# An antibody Fv against thioredoxin: edits and interface contacts

The starting design is an antibody Fv that sits across thioredoxin, its heavy chain mainly against loops and a helix, and its light chain largely along a strand. Every structure here is modeled, and every statement about binding is a prediction from the modeled interface, with nothing measured.

Target sequence: MSDKIIHITDASFATEVLNASSPVLVDFWAAWCGPCKMIAPILDEVAEEYTGKLTIAKLNIDENPGTAPKYGIRGIPTLLLFKNGEVAATKVGALSKTQLKEFLDENL

Starting design: VH: EVQLVQSGAEVKKPGSSVKVSCKASGGTFRYYAISWVRQAPGQGLEWMGGIILIFGTTNYAQKFQGRVTITADESTSTAYMELSSLRSEDTAVYYCAREHFTGGIDPDEIASWGQGTLVTVSS VL: NFMLTQPHSVSESPGKTVTISCTRSSGNIRANEVYWYQQRPGSAPTTVIYRNDKRPSGVPDRFSGSIDSSSNSASLTISGLKTEDEADYYCQSNGSIERNDVFGGGTKLTVL

Predicted starting complex, target first:
């Protein structure tokens, strides 16, 4: 598990995502979600590679049930890219490292 | 494969209510997001609201706020839409649709649509 | 709140390519995923594109979806047009701040 990934809560979301000075990729996940577990090591690798360009945050939807509904999250894993406090791009479902890097490079 | 089967056509008088059912089979109902969409004769598709079962949340289009109630019964894998204070303008085919939510494991599954329920409001 | 604007109708000959646009009035088109539905007369809609550019099983690969950030729009492209493609086509997306699904007004495709 990379120490570059921050674990956020409903209470910390505004400070750590909306008020962040750099882009934040938020992963909405749950422990029972197989595809979420499949992308977790990919997120760790990308967090290291994109240091200085992006912060990766993870929000567990079971422990923090208040945020996902506000953003219309309808399936997990869902990746929301926040820039300047607003959603800039969305990616739903598991993806390869290459697909994740393409998504980020197109939207950062 | 998820299949959605809706209740049969209904004829209603103005001022009454209608409750349409949408029974799901295949997959795990708890992981569904269900939308209700209507289509008046000769018109386009209009979203009414939906329910995301894993969050226990409902959302309604502003136009229908206060007249529509969306519920679900996990024991029967059935979603319901109730529209009250019916008017002639509410004559439409009412569809349920499973949105993009795949039950939280793999959201690559496609949305599926029920067959539609004709509701006719006439005096 | 936002709108999705589609051309009212488009037509093209069999074997040719047609593109149907879906322009978002406010908010970033990429902030929420776009879906495309086909509806033949008297039938329920069916999904032809989900999550911007993906095809459900059974949808021919001549159907494709794309997103253009510069015009804030999505497009459905149908190549190798067949008479069976004649239908109404709707795009759909949702709001990022308040969950509210919005359909485009629909596009009637005629294959002549």

Numbering runs sequentially along each chain. Heavy-chain Y31 and I54 rest against target W32, while heavy-chain F55 covers target I61, A68, P69 and I73. Heavy-chain E99 and light-chain D101 both form salt bridges with target R74. CDR-L1 follows the target strand from V87 to V92, and light-chain K54 and R99 lie near target K91 and R74, respectively.

## Heavy-chain G103Y

With G103Y in CDR-H3, the design is predicted to bind more weakly than the start. The glycine only grazes target W32, and the tyrosine variant cannot be placed with confidence. A large ring may not fit here. The start remains the working design.

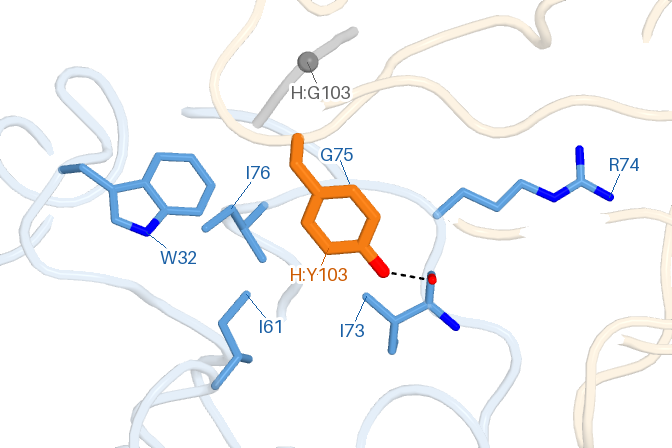
Heavy-chain G103Y, with the old residue in gray, the new side chain in orange and target residues, including W32 and I76, in blue. In every panel, a dashed line is a polar contact in that particular model; the text follows the consensus of the predictions, so the two can differ.

## Heavy-chain D106M

D106M, also in CDR-H3, is predicted to make the Fv bind much more weakly and is set aside. The aspartate has no consistent target contact and the variant has no reliable pose, so contacts do not explain the loss. The aspartate may help hold the loop in shape.

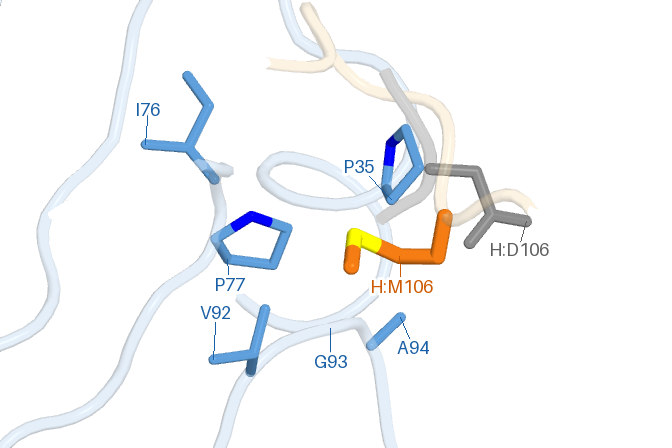
Heavy-chain D106M with target P35, I76, P77 and V92.

## Heavy-chain T102I

The T102I design is predicted to bind more tightly. In CDR-H3, threonine makes no lasting target contact, whereas isoleucine lies against target W32 and P35. Covering these nonpolar rings with a hydrocarbon side chain probably outweighs the lost contact between heavy-chain T57 and target P69. This becomes the working design.

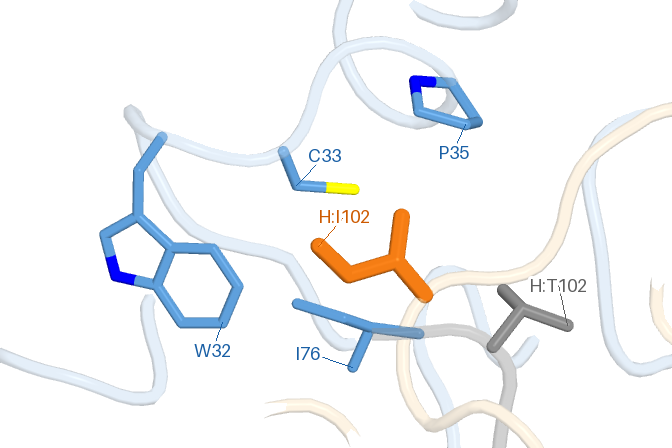
Heavy-chain T102I with target W32, C33 and P35, the previous binder superimposed on the new pose.

## Heavy-chain F101V

F101V leaves predicted binding about the same. This CDR-H3 phenylalanine touches target W32, I61, R74, G75 and I76, while valine keeps only the R74 contact and a backbone hydrogen bond to I76. New contacts from heavy-chain F55 to target I73 and heavy-chain T57 to target P69 may compensate. The working design keeps phenylalanine.

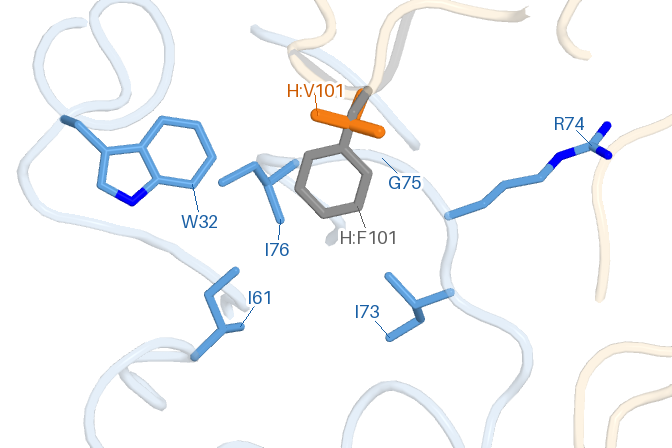
Heavy-chain F101V with target W32, I61, R74 and I76.

## Heavy-chain G103S

The G103S design is predicted to bind about as tightly as the working design. Glycine and serine make the same backbone hydrogen bond with target I76, and heavy-chain T57 regains contact with target P69. A small side chain appears compatible with this backbone pairing, but the edit is not carried forward.

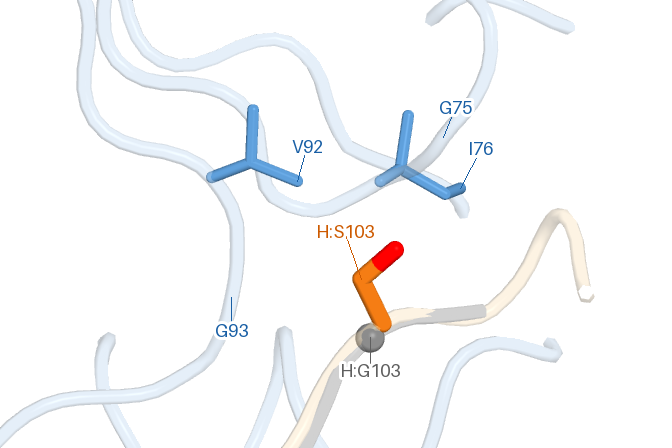
Heavy-chain G103S with target G75, I76, V92 and G93.

## Light-chain D101Q

D101Q in CDR-L3 gives a design predicted to bind much more weakly. Aspartate forms a salt bridge with target R74, which neutral glutamine cannot reproduce, and the variant settles into no dependable pose. The negative charge probably helps anchor this target loop, and aspartate stays.

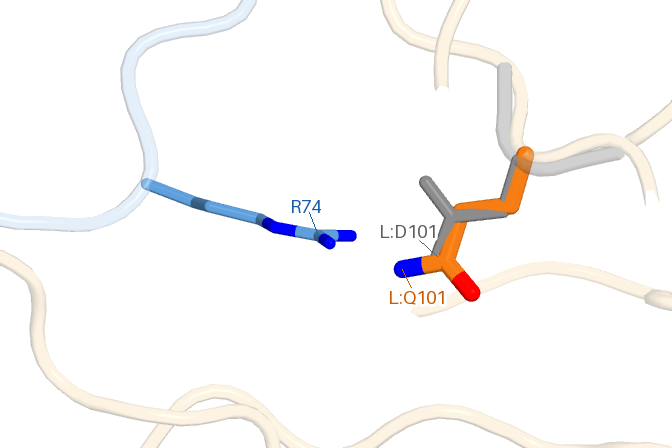
Light-chain D101Q with target R74, the variant superimposed on the earlier design's pose.

## Light-chain K54E

After K54E in CDR-L2, the Fv is predicted to bind more tightly. Lysine places a positive charge near target K91, whereas glutamate forms a salt bridge with it. Exchanging repulsion for attraction is the likely reason for the gain. The edit joins heavy-chain T102I in the working design.

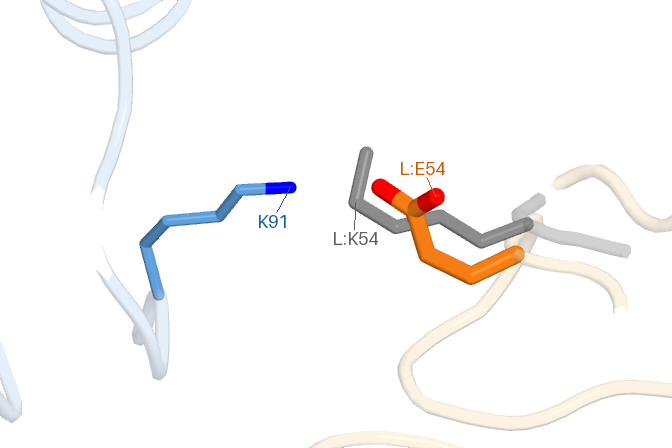
Light-chain K54E with target K91.

## Heavy-chain F101V with light-chain K54E present

On the updated working design, F101V gives an Fv predicted to bind more weakly. Valine again keeps the target R74 contact and the I76 backbone bond but gives up the ring's wider packing. Heavy-chain F55 gains target I73, this time with no gain for heavy-chain T57. Reduced nonpolar coverage is a plausible cost, although the contacts do not clearly explain why the edit is neutral in the earlier background. Phenylalanine is retained.

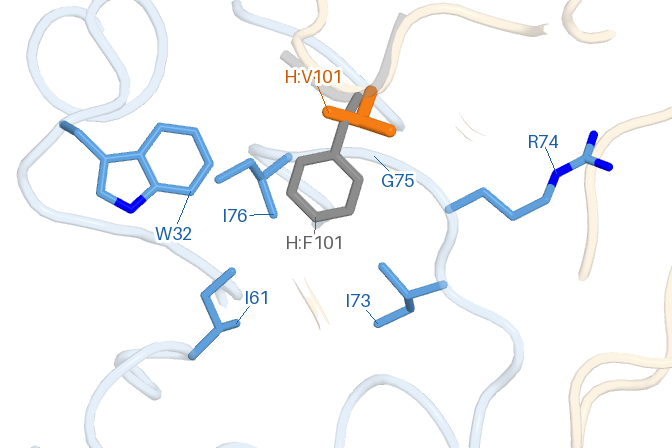
Heavy-chain F101V with target W32, I61 and I73 through I76.

## Light-chain D101L

The D101L design is predicted to bind more weakly and is not kept. Leucine rests against target R74 but cannot form the salt bridge. Added contacts, from light-chain A31 and E33 to target T90 and light-chain R99 to target G72, apparently do not make up for the charge. Together with the leucine's packing, they may explain why the penalty is milder than with glutamine.

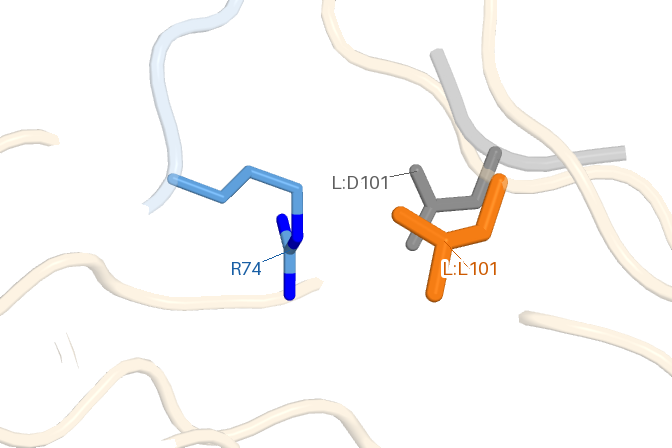
Light-chain D101L with target R74.

## Light-chain S96L

With S96L in CDR-L3, the design is predicted to bind much more weakly. Serine only brushes target K70 and Y71, while leucine makes fuller contact with Y71, so the contacts alone do not account for the drop. The larger side chain may strain the loop's fit. Serine stays.

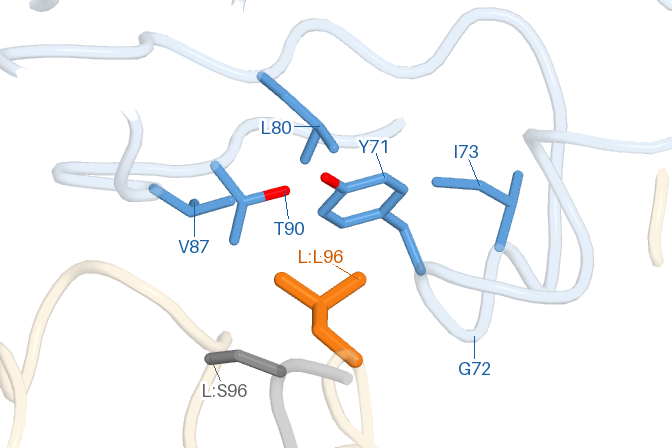
Light-chain S96L with target Y71, G72, I73 and T90.

## Heavy-chain F55T

F55T in CDR-H2 is predicted to make the Fv bind more weakly and is dropped. Phenylalanine spans the nonpolar patch of target I61, A68 and P69, but the short threonine only skims target W32. Light-chain R51 also loses its packing with target V92 and lies near the like-charged target K91, whose salt bridge with light-chain E54 breaks. Light-chain N28 gains packing with target A88. These distant changes suggest that the ring helps seat the whole Fv.

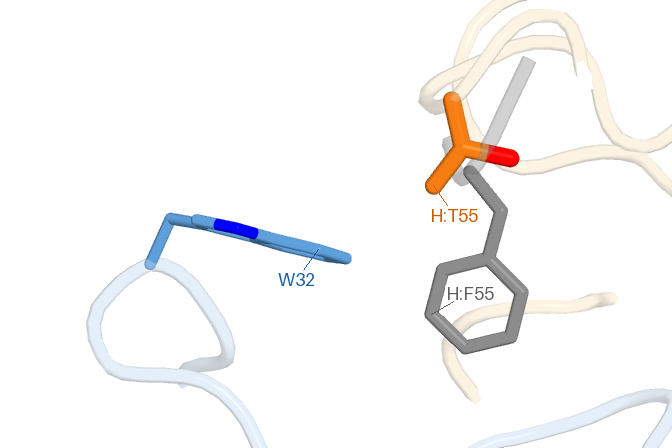
Heavy-chain F55T with target W32, the previous binder superimposed on the new pose.

## Light-chain E98D

The E98D design is predicted to bind more weakly. This CDR-L3 glutamate shares a backbone hydrogen bond with target K70, whereas aspartate holds no stable target contact, although light-chain R99 picks up target G72. Because the charge is unchanged, the shorter side chain may act by altering the loop's conformation. Glutamate is retained.

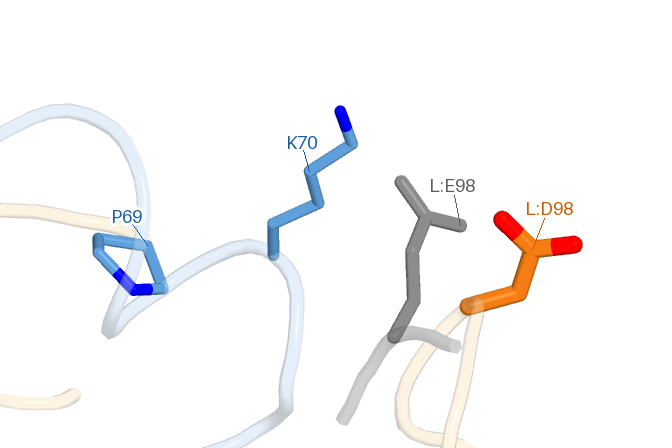
Light-chain E98D with target P69 and K70.

## Light-chain A31L

A31L in CDR-L1 yields a design predicted to bind much more weakly. Alanine sits against target V87, and the placement of the leucine variant is uncertain. The loop probably runs too close to the target strand to admit a branched side chain this large, so alanine stays.

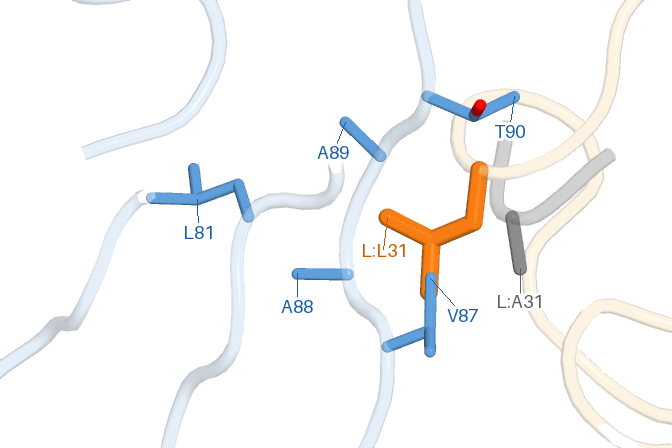
Light-chain A31L with target L81 and V87 through T90, the variant superimposed on the earlier design's pose.

## Light-chain R30Y

With R30Y in the same loop, the Fv is predicted to bind much more weakly. Arginine touches target A89, shares a backbone hydrogen bond with T90 and forms a salt bridge with E106. No reliable pose emerges for tyrosine, whose rigid, neutral ring cannot supply that charge pair and may disturb the backbone pairing. The edit is set aside.

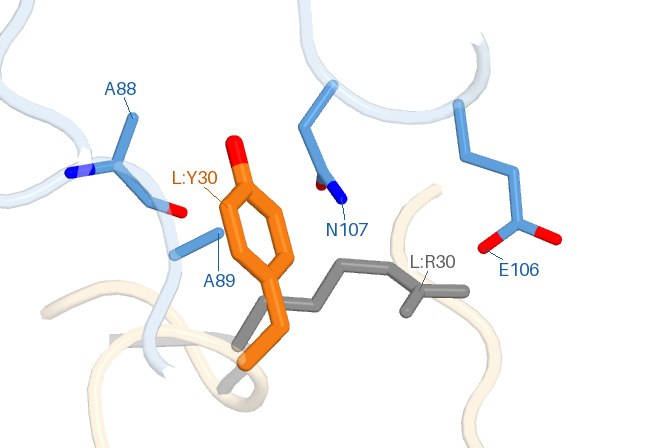
Light-chain R30Y with target A88, A89, E106 and N107, the variant superimposed on the earlier design's pose.

## Heavy-chain F55N

The F55N design is predicted to bind much more weakly. Asparagine holds none of the ring's contacts with target I61, A68 and P69. Heavy-chain F101 also loses target W32 and I61, and light-chain R51 loses its packing with target V92 and nears target K91, though light-chain A31 gains a backbone hydrogen bond to target T90. As with threonine, a small polar residue seems poorly suited to this hydrophobic patch. Phenylalanine stays.

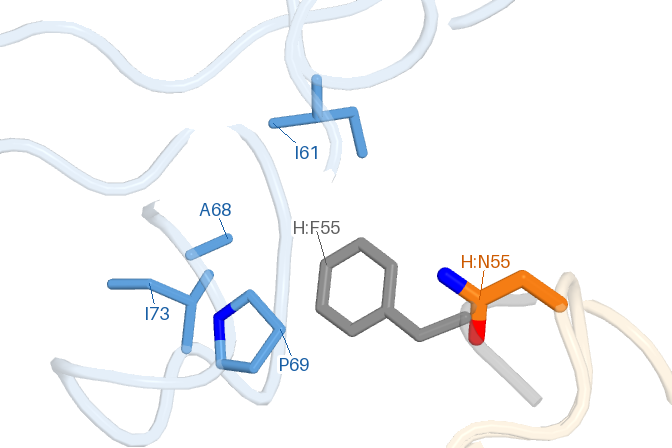
Heavy-chain F55N with target I61, A68, P69 and I73.

## Light-chain E33L

E33L in CDR-L1 gives a design predicted to bind much more tightly. Glutamate touches target V92 and hydrogen-bonds to its backbone, while leucine lies against both T90 and V92. Leucine probably suits their methyl groups and avoids the cost of partly burying a charge. The gain comes despite losing that hydrogen bond and the salt bridge between light-chain E54 and target K91. The edit is carried forward.

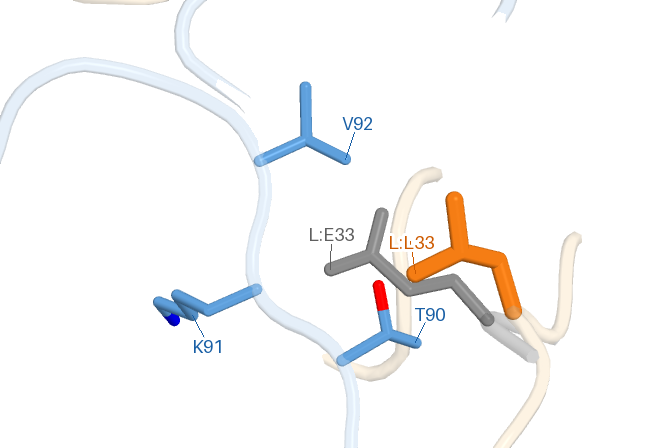
Light-chain E33L with target T90, K91 and V92.

## Heavy-chain T102I with light-chain K54E and E33L

The best design of the series carries these three edits. It is predicted to bind much more tightly than the start, and its interface is modeled with confidence.

Final design: VH: EVQLVQSGAEVKKPGSSVKVSCKASGGTFRYYAISWVRQAPGQGLEWMGGIILIFGTTNYAQKFQGRVTITADESTSTAYMELSSLRSEDTAVYYCAREHFIGGIDPDEIASWGQGTLVTVSS VL: NFMLTQPHSVSESPGKTVTISCTRSSGNIRANLVYWYQQRPGSAPTTVIYRNDERPSGVPDRFSGSIDSSSNSASLTISGLKTEDEADYYCQSNGSIERNDVFGGGTKLTVL

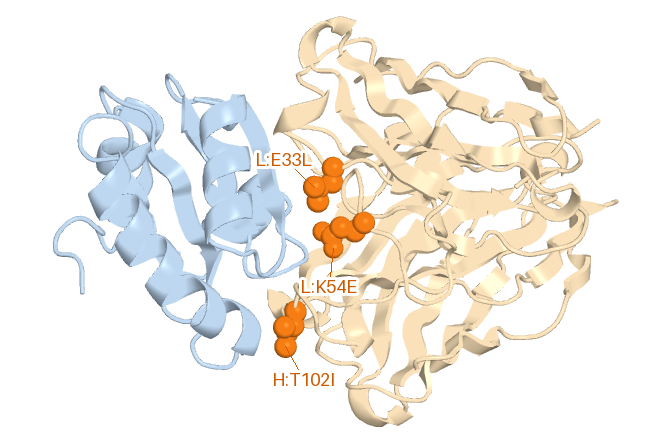
The whole final complex, with thioredoxin in pale blue, the Fv in pale orange and side chains that differ from the start as orange spheres.

## What thioredoxin wants from a binder

The predictions favor hydrophobic side chains on three target patches: heavy-chain I102 on W32 and P35, heavy-chain F55 on I61, A68 and P69, and light-chain L33 on T90 and V92. Heavy-chain F101 reaches from target W32 to the R74 loop, and valine at best matches it.

They also favor acidic partners for target R74, supplied by light-chain D101 and the unedited heavy-chain E99. Near target K91, glutamate is preferred to lysine at light-chain 54. Its salt bridge is absent from the final model, so removing repulsion may be the more durable benefit. Backbone hydrogen bonds join heavy-chain F101 and G103 to target I76, and light-chain R30 to target T90.

The predictions disfavor bulky residues at heavy-chain 103 and light-chain 31 and 96, small polar residues at heavy-chain 55, and neutral replacements for light-chain D101. They also favor keeping light-chain R30 and E98 and heavy-chain D106, since even a conservative edit, or one at a residue without consistent target contact, can weaken predicted binding.